Mutating a nanobody against a willow pentacotripeptide-repeat protein

The target is the pentacotripeptide-repeat region of a PRORP domain-containing protein from Salix viminalis: MKTRGCKPDVFSYNILINGYCKAKRIDEAKQLLNEMIHQGLTPNNVSYNTLIHGLCQLGYLREAHNLFKNMHTNGNLPNTYTYSILLDGLCKQGYLGKAFGLFRTMQSTYSKPNLVMYNILIDALCKSGNLRDARKLFSELFVKGLRPNAQIYTTIINGFVKKDC

The starting binder is a nanobody (VHH): QVQLQESGGGLVQPGGSLRLSCAASGSISKDNIMGWYRQTPGNQRELVATISYKGVASYADSLKGRFTISRENAENTVYLQMNSLKPEDTAIYYCKYLVFDEEIWAADYWGQGTQVTVSS

Structure prediction before any mutation:
Amino acid sequence: MKTRGCKPDVFSYNILINGYCKAKRIDEAKQLLNEMIHQGLTPNNVSYNTLIHGLCQLGYLREAHNLFKNMHTNGNLPNTYTYSILLDGLCKQGYLGKAFGLFRTMQSTYSKPNLVMYNILIDALCKSGNLRDARKLFSELFVKGLRPNAQIYTTIINGFVKKDC
Amino acid sequence: QVQLQESGGGLVQPGGSLRLSCAASGSISKDNIMGWYRQTPGNQRELVATISYKGVASYADSLKGRFTISRENAENTVYLQMNSLKPEDTAIYYCKYLVFDEEIWAADYWGQGTQVTVSS
Repeated sequence: MKTRGCKPDVFSYNILINGYCKAKRIDEAKQLLNEMIHQGLTPNNVSYNTLIHGLCQLGYLREAHNLFKNMHTNGNLPNTYTYSILLDGLCKQGYLGKAFGLFRTMQSTYSKPNLVMYNILIDALCKSGNLRDARKLFSELFVKGLRPNAQIYTTIINGFVKKDC
Repeated sequence: QVQLQESGGGLVQPGGSLRLSCAASGSISKDNIMGWYRQTPGNQRELVATISYKGVASYADSLKGRFTISRENAENTVYLQMNSLKPEDTAIYYCKYLVFDEEIWAADYWGQGTQVTVSS
């Protein structure tokens, strides 16, 4: 049975954070994360990922990076979704070097790399004209014993068909 | 560049204790996280513990109370005190050094791993 008090829980804060992020009211979303902590609640990965995603969508990459750092120091270690939204944000802003650095950091921690992350990077490399690097990264999948999904094949075909044309 | 040297692994009986250490050398940054991960054959590396330069520690939920991470910044060394060891703690334990940077955002360095074996 749920208690019907005035005190929000972590789930309630996460809904509000997302709502403010969608409304492009990022300062208020950031304040809600801090308020959650001051109320004695512990933010979870949904809390951090929701705010990081909002920051990335609005181009506040330095602040997204600071939250990523804070996840490590606060015991809410980043998950594969965290890395995916950061990689996507970096790639959309043209920071491929930063994206690769982050990708390699994630890769070294996990033995089963995420195909979504490969697709994000391959797509960004193709769109920037770095087809040699896109080919290398695609080939890496096979070296690691992974099978590309349909999305990765579509991304590669679109990128390399334009070159041959 | 950062180099990591691990020590303190070995064979221990159930209920026993081990202390792992990992010394970092090279270009040491104050904006770093050090930690320990472990891996059994056929599985992903899993978190054991991390500790920030300021000494803020985090633990995998399943290991709270048995393992303690600490660091000595003057020697750039991190320690993992492992108590009440169980056969399921048998794994290769890896030291990790994670640095944050505005240019590359993040870079990590790993030790070669040290074997911990808890006899059954």

The site is largely helical. The binder's CDR3 lies across target residues including His65, Phe68, Lys69, His72, Lys98 and Leu102. CDR1 and CDR2 meet the stretch from Lys69 to Gly75, while the framework reaches Leu77, Ser108 and Thr109. Numbering runs sequentially along each chain and follows no antibody scheme.

All the structures and binding outcomes here come from computation, and none has been measured. Each mutant is built from and compared with the template, meaning the best design so far.

What does S52L/F100W/W105Q, spanning CDR2 and CDR3, do to the starting design? It is predicted to diminish binding sharply. In the template, the binder's Ser52 touches target Thr73, Phe100 rests against Phe68, Lys69 and His72, and Trp105 lies among Leu61, His65, Leu86, Leu90, Lys98 and Leu102. The mutant cannot be placed reliably on the target. Putting polar glutamine among those leucines may be costly, but the effects of the three mutations cannot be separated.

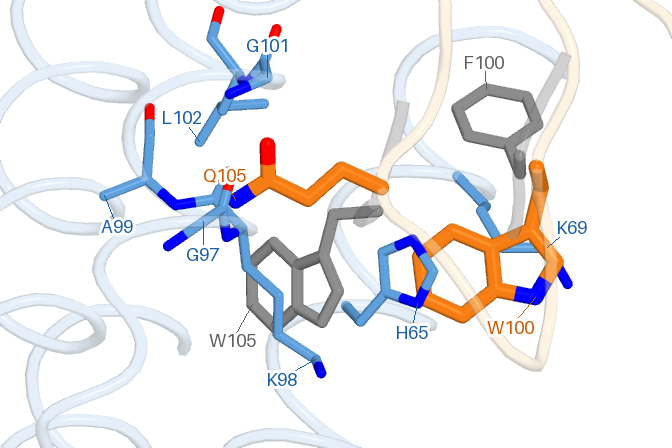
F100W and W105Q are overlaid on the template's pose near target His65, Lys69, Lys98 and Leu102, with old side chains gray, new ones orange and target residues blue. Only one of the repeated predictions is pictured each time, with dashes for its possible hydrogen bonds; the description keeps to bonds found in a majority of the models.

How does A107L in CDR3 fare? It performs about the same in silico, and the template is retained. The binder's Ala107 only grazes target Thr105, and leucine does no more, so the added hydrophobic bulk apparently finds nothing to fill.

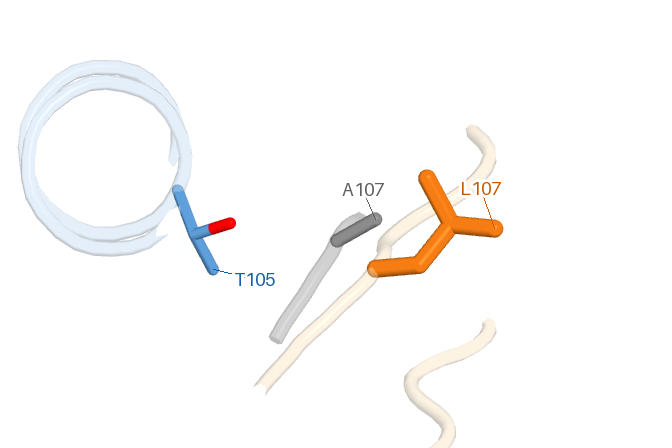
A107L is shown beside target Thr105.

What is the effect of F100E, also in CDR3? The mutation is computed to be highly unfavorable. The binder loses the ring that lay against target Phe68, Lys69 and His72, and no dependable complex emerges. Although glutamate could in principle pair with Lys69, this spot seems to need nonpolar contact that a carboxylate cannot supply.

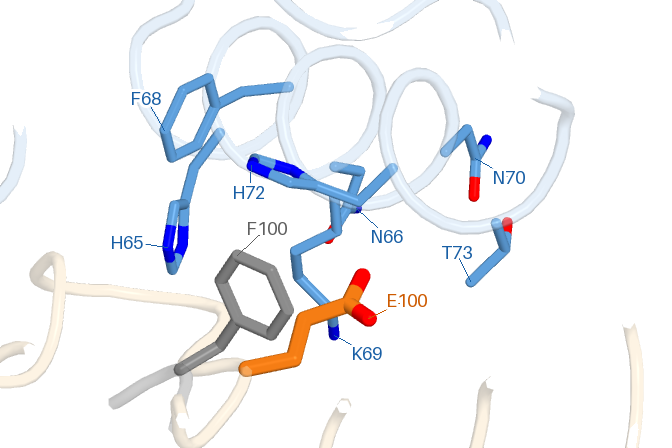
F100E is superimposed on the template's pose near target Phe68, Lys69 and His72.

How does the CDR3 mutation L98F compare? This mutant is expected to be a weaker binder and is set aside. The binder's Leu98 contacts target His72, and phenylalanine keeps that contact while also reaching Thr105. The contacts alone do not explain the decline, though a rigid ring may fit the space less comfortably than leucine.

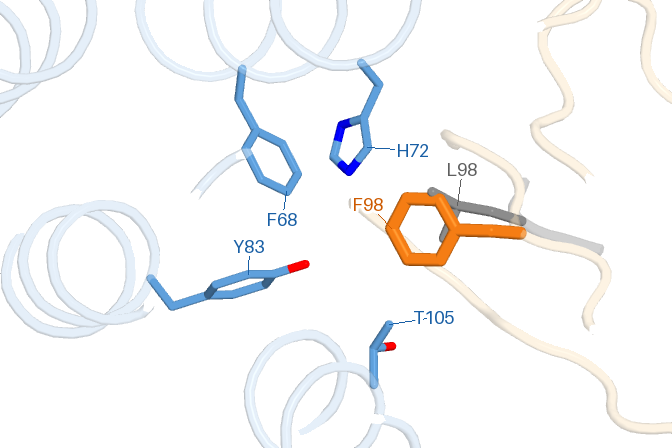
L98F is shown with target Phe68, His72, Tyr83 and Thr105.

What happens with F100I? Predicted binding is essentially unchanged, so Phe100 stays. Isoleucine preserves the contacts with target Phe68, Lys69 and His72 and adds His65. Nearby, the binder's Asp101 gains a backbone hydrogen bond to His65, while its Trp105 loses touch with Leu61. A branched hydrophobic side chain can apparently stand in for the ring in this design.

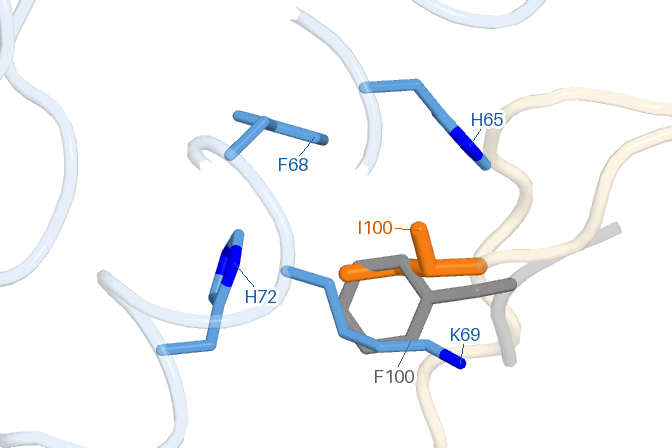
F100I is shown with target His65, Phe68, Lys69 and His72.

What does A106V do in CDR3? It is predicted to boost binding, and the mutant becomes the template. The binder's Ala106 merely brushes target Phe68, Gly101, Leu102 and Thr105, whereas valine settles against Phe68 and Leu102. Filling this hydrophobic gap probably accounts for the gain, which comes even though the binder's Trp105 no longer contacts Leu61.

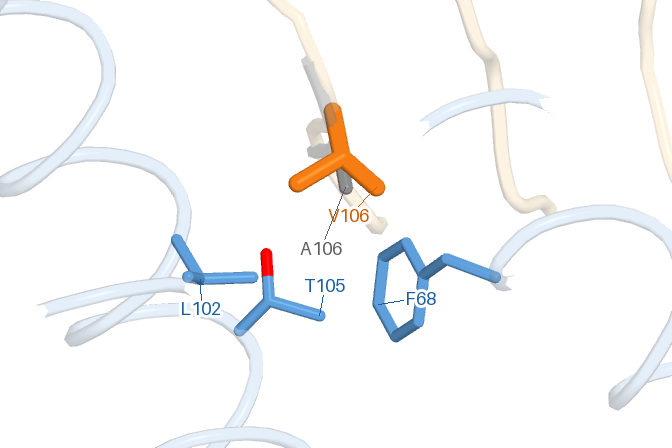
A106V is shown with target Phe68, Leu102 and Thr105.

How does W105V, one position earlier, turn out? It underperforms by a wide margin in silico. Like tryptophan, valine makes a backbone hydrogen bond to target His65 and touches His65 and Lys98, but it falls short of Leu86, Leu90 and Leu102. The binder's Val106 also loses Leu102. New contacts from binder Ser58 to Gly75 and from the Val106 backbone to Thr105 do not compensate. The likely lesson is that position 105 needs enough size to reach the target's leucines.

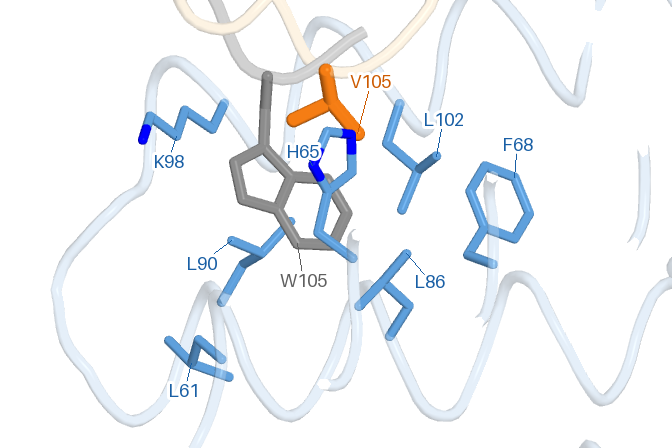
W105V is shown with target Leu61, His65, Phe68, Leu86, Leu90, Lys98 and Leu102.

What comes of T50F in CDR2? The mutation is computed to be neutral and is not carried forward. The binder's Thr50 has only marginal contact with target His72, while phenylalanine spreads over His72 and the loop residues Gly75 and Leu77. The contacts do not reveal why this wider coverage brings no benefit.

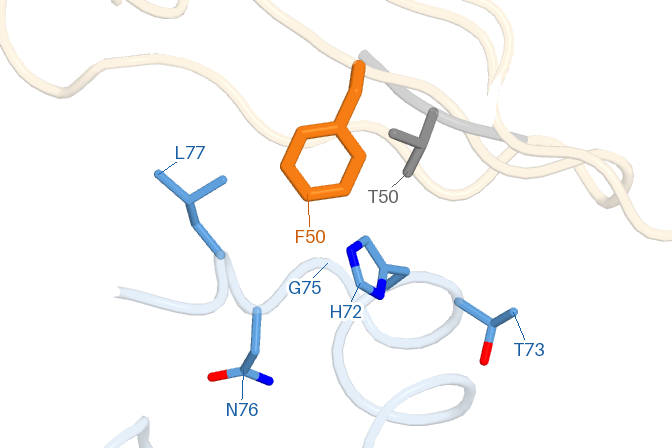
T50F is shown with target His72, Thr73, Gly75, Asn76 and Leu77.

How does V106L compare with the template? It comes out about level in silico, so valine remains. Leucine keeps target Phe68 and Leu102 and adds Thr105. The binder's Trp105 regains Leu61, but its Glu102 loses a backbone hydrogen bond to Lys98. These shifts may offset each other, and either aliphatic side chain seems to fill the space that alanine left.

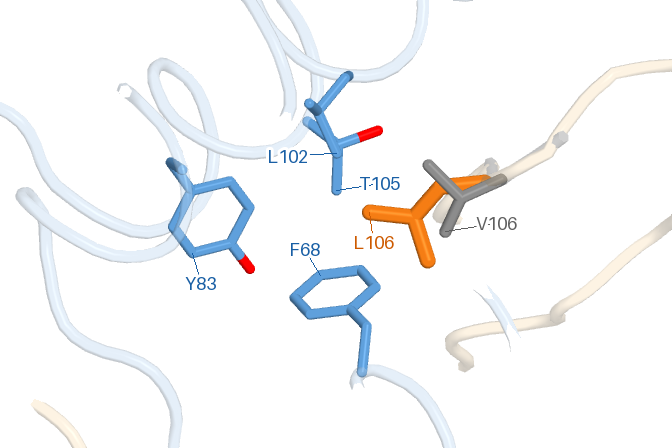
V106L is shown with target Phe68, Tyr83, Leu102 and Thr105.

What follows from the CDR3 combination D101E/E102W/W105F? The mutant is expected to be a stronger binder, and all three mutations join A106V in the template. Binder residue 101 only skims target His65, whether it is aspartate or glutamate. At binder position 102, glutamate's salt bridge to Arg62 gives way to a tryptophan lying against Leu61, Arg62, His65, Tyr95 and Lys98, and the backbone hydrogen bond to Lys98 survives. The binder's Phe105 keeps the contacts of Trp105, including the leucines and the backbone hydrogen bond to His65, and adds Phe68. Broader aromatic packing plausibly outweighs the lost charge pair, but no single mutation can be given the credit.

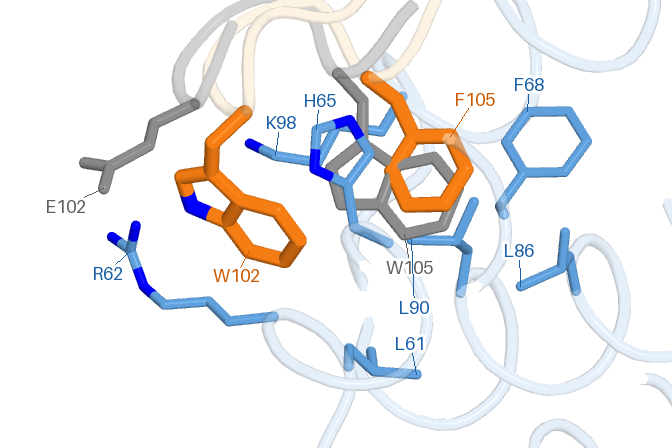
E102W and W105F are shown with target Leu61, Arg62, His65, Phe68, Leu86, Leu90 and Lys98.

What does F100E do in this template? It is again predicted to diminish binding severely. Once the binder's Phe100 is gone from target Phe68, Lys69 and His72, the model finds no trustworthy arrangement. The changes elsewhere in CDR3 evidently do not make a charged side chain acceptable here.

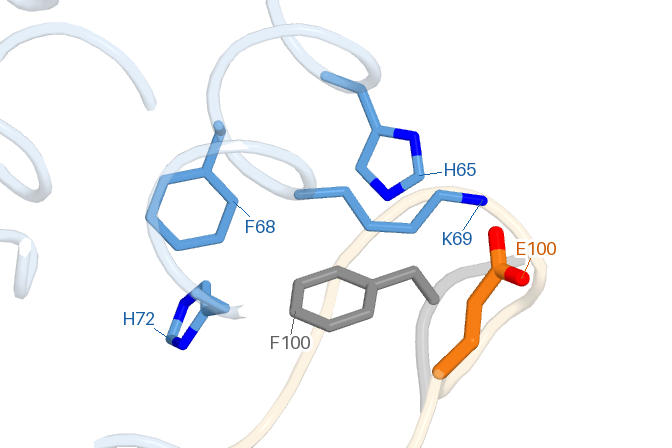
F100E is shown with target His65, Phe68, Lys69 and His72.

How does F100M fare? This mutant is expected to be a far weaker binder. Methionine is hydrophobic, yet substituting it for the ring against target Phe68, Lys69 and His72 leaves the binding mode uncertain. Since isoleucine was tolerated, albeit in an earlier template, shape may matter too: a flexible, unbranched chain may brace this surface poorly.

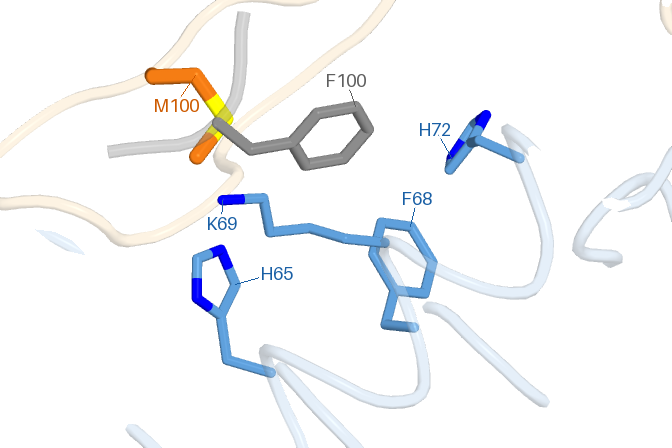
F100M is shown with target His65, Phe68, Lys69 and His72.

What is the result of I33S/F100W/W102D, across CDR1 and CDR3? The set is computed to be strongly unfavorable, and it yields no reliable complex. It shrinks the binder's Ile33, which touched target His72 and Thr73, enlarges Phe100, and replaces the broad ring of Trp102 with a short acid. Lost nonpolar contact and crowding are both possible causes. F100W has appeared only alongside other mutations, so its own effect is unknown.

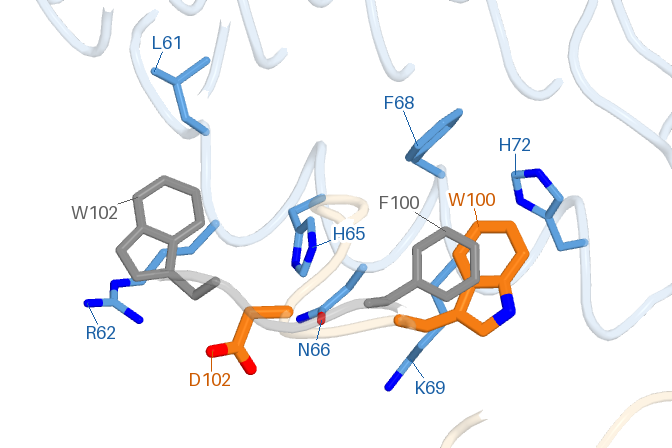
F100W and W102D are overlaid on the template's pose near target Leu61, Arg62, His65, Phe68, Lys69 and His72.

What does S58V do in CDR2? It outperforms the template in silico and takes its place. The binder's Ser58 contacts target Gly75, and valine extends that contact to Leu77. A small hydrophobic side chain probably suits the leucine in this loop better than a hydroxyl does. The gain comes despite the loss of a hydrogen bond from the binder's framework Arg45 to the backbone of Ser108.

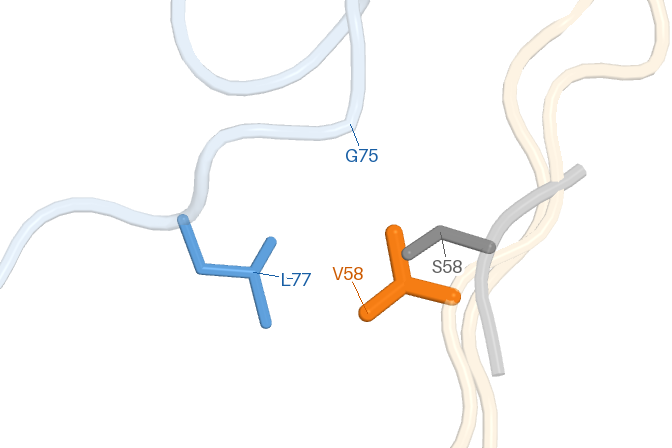
S58V is shown with target Gly75 and Leu77.

How does F100N turn out? It underperforms heavily in silico, leaving the template unchanged. With asparagine in place of the binder's Phe100, no convincing complex is modelled. A small polar amide presumably cannot replace the ring's packing against target Phe68, Lys69 and His72, even though it carries no charge.

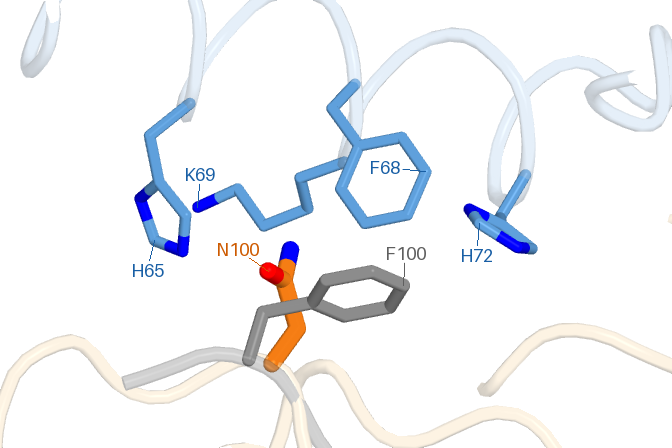
F100N is superimposed on the template's pose near target His65, Phe68, Lys69 and His72.

The best design overall carries S58V/D101E/E102W/W105F/A106V. Its interface is modelled with confidence, and it is expected to be a much stronger binder than the starting nanobody.

Its sequence is: QVQLQESGGGLVQPGGSLRLSCAASGSISKDNIMGWYRQTPGNQRELVATISYKGVAVYADSLKGRFTISRENAENTVYLQMNSLKPEDTAIYYCKYLVFEWEIFVADYWGQGTQVTVSS

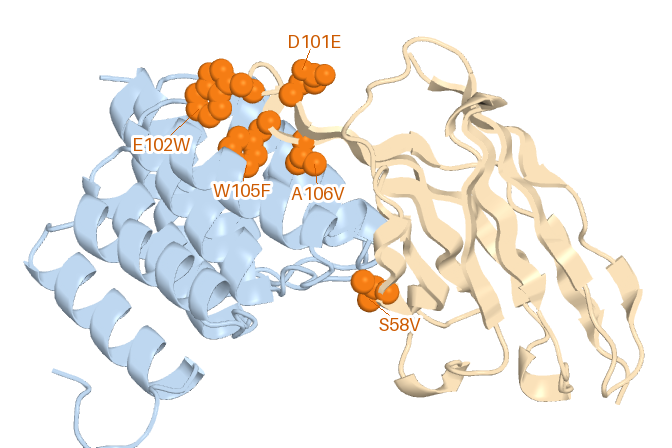
The whole final complex has the target in pale blue and the binder in pale orange, with side chains that differ from the start as orange spheres.

For this target, the predictions favor an interface carried by well-fitted hydrophobic side chains in CDR3. Binder position 100 does best with phenylalanine against target Phe68, Lys69 and His72, with isoleucine comparable in the starting design. Position 105 favors a large aromatic that reaches Leu86, Leu90 and Leu102, and position 106 favors valine or leucine against Phe68 and Leu102. Tryptophan at 102, near Arg62 and Tyr95, belongs to a favorable combination but is untested alone. In CDR2, valine at 58 suits the target's Gly75 and Leu77.

Polar contacts persist around this core, from binder Asp31 to target Lys69, from Lys96 to Thr109, and from Asp108 and Trp110 to Ser108, though no mutant tests them directly. The predictions argue against glutamate, asparagine or methionine at binder position 100, valine at 105 and phenylalanine at 98, and they show no reward for the extra bulk tried at 50 or 107.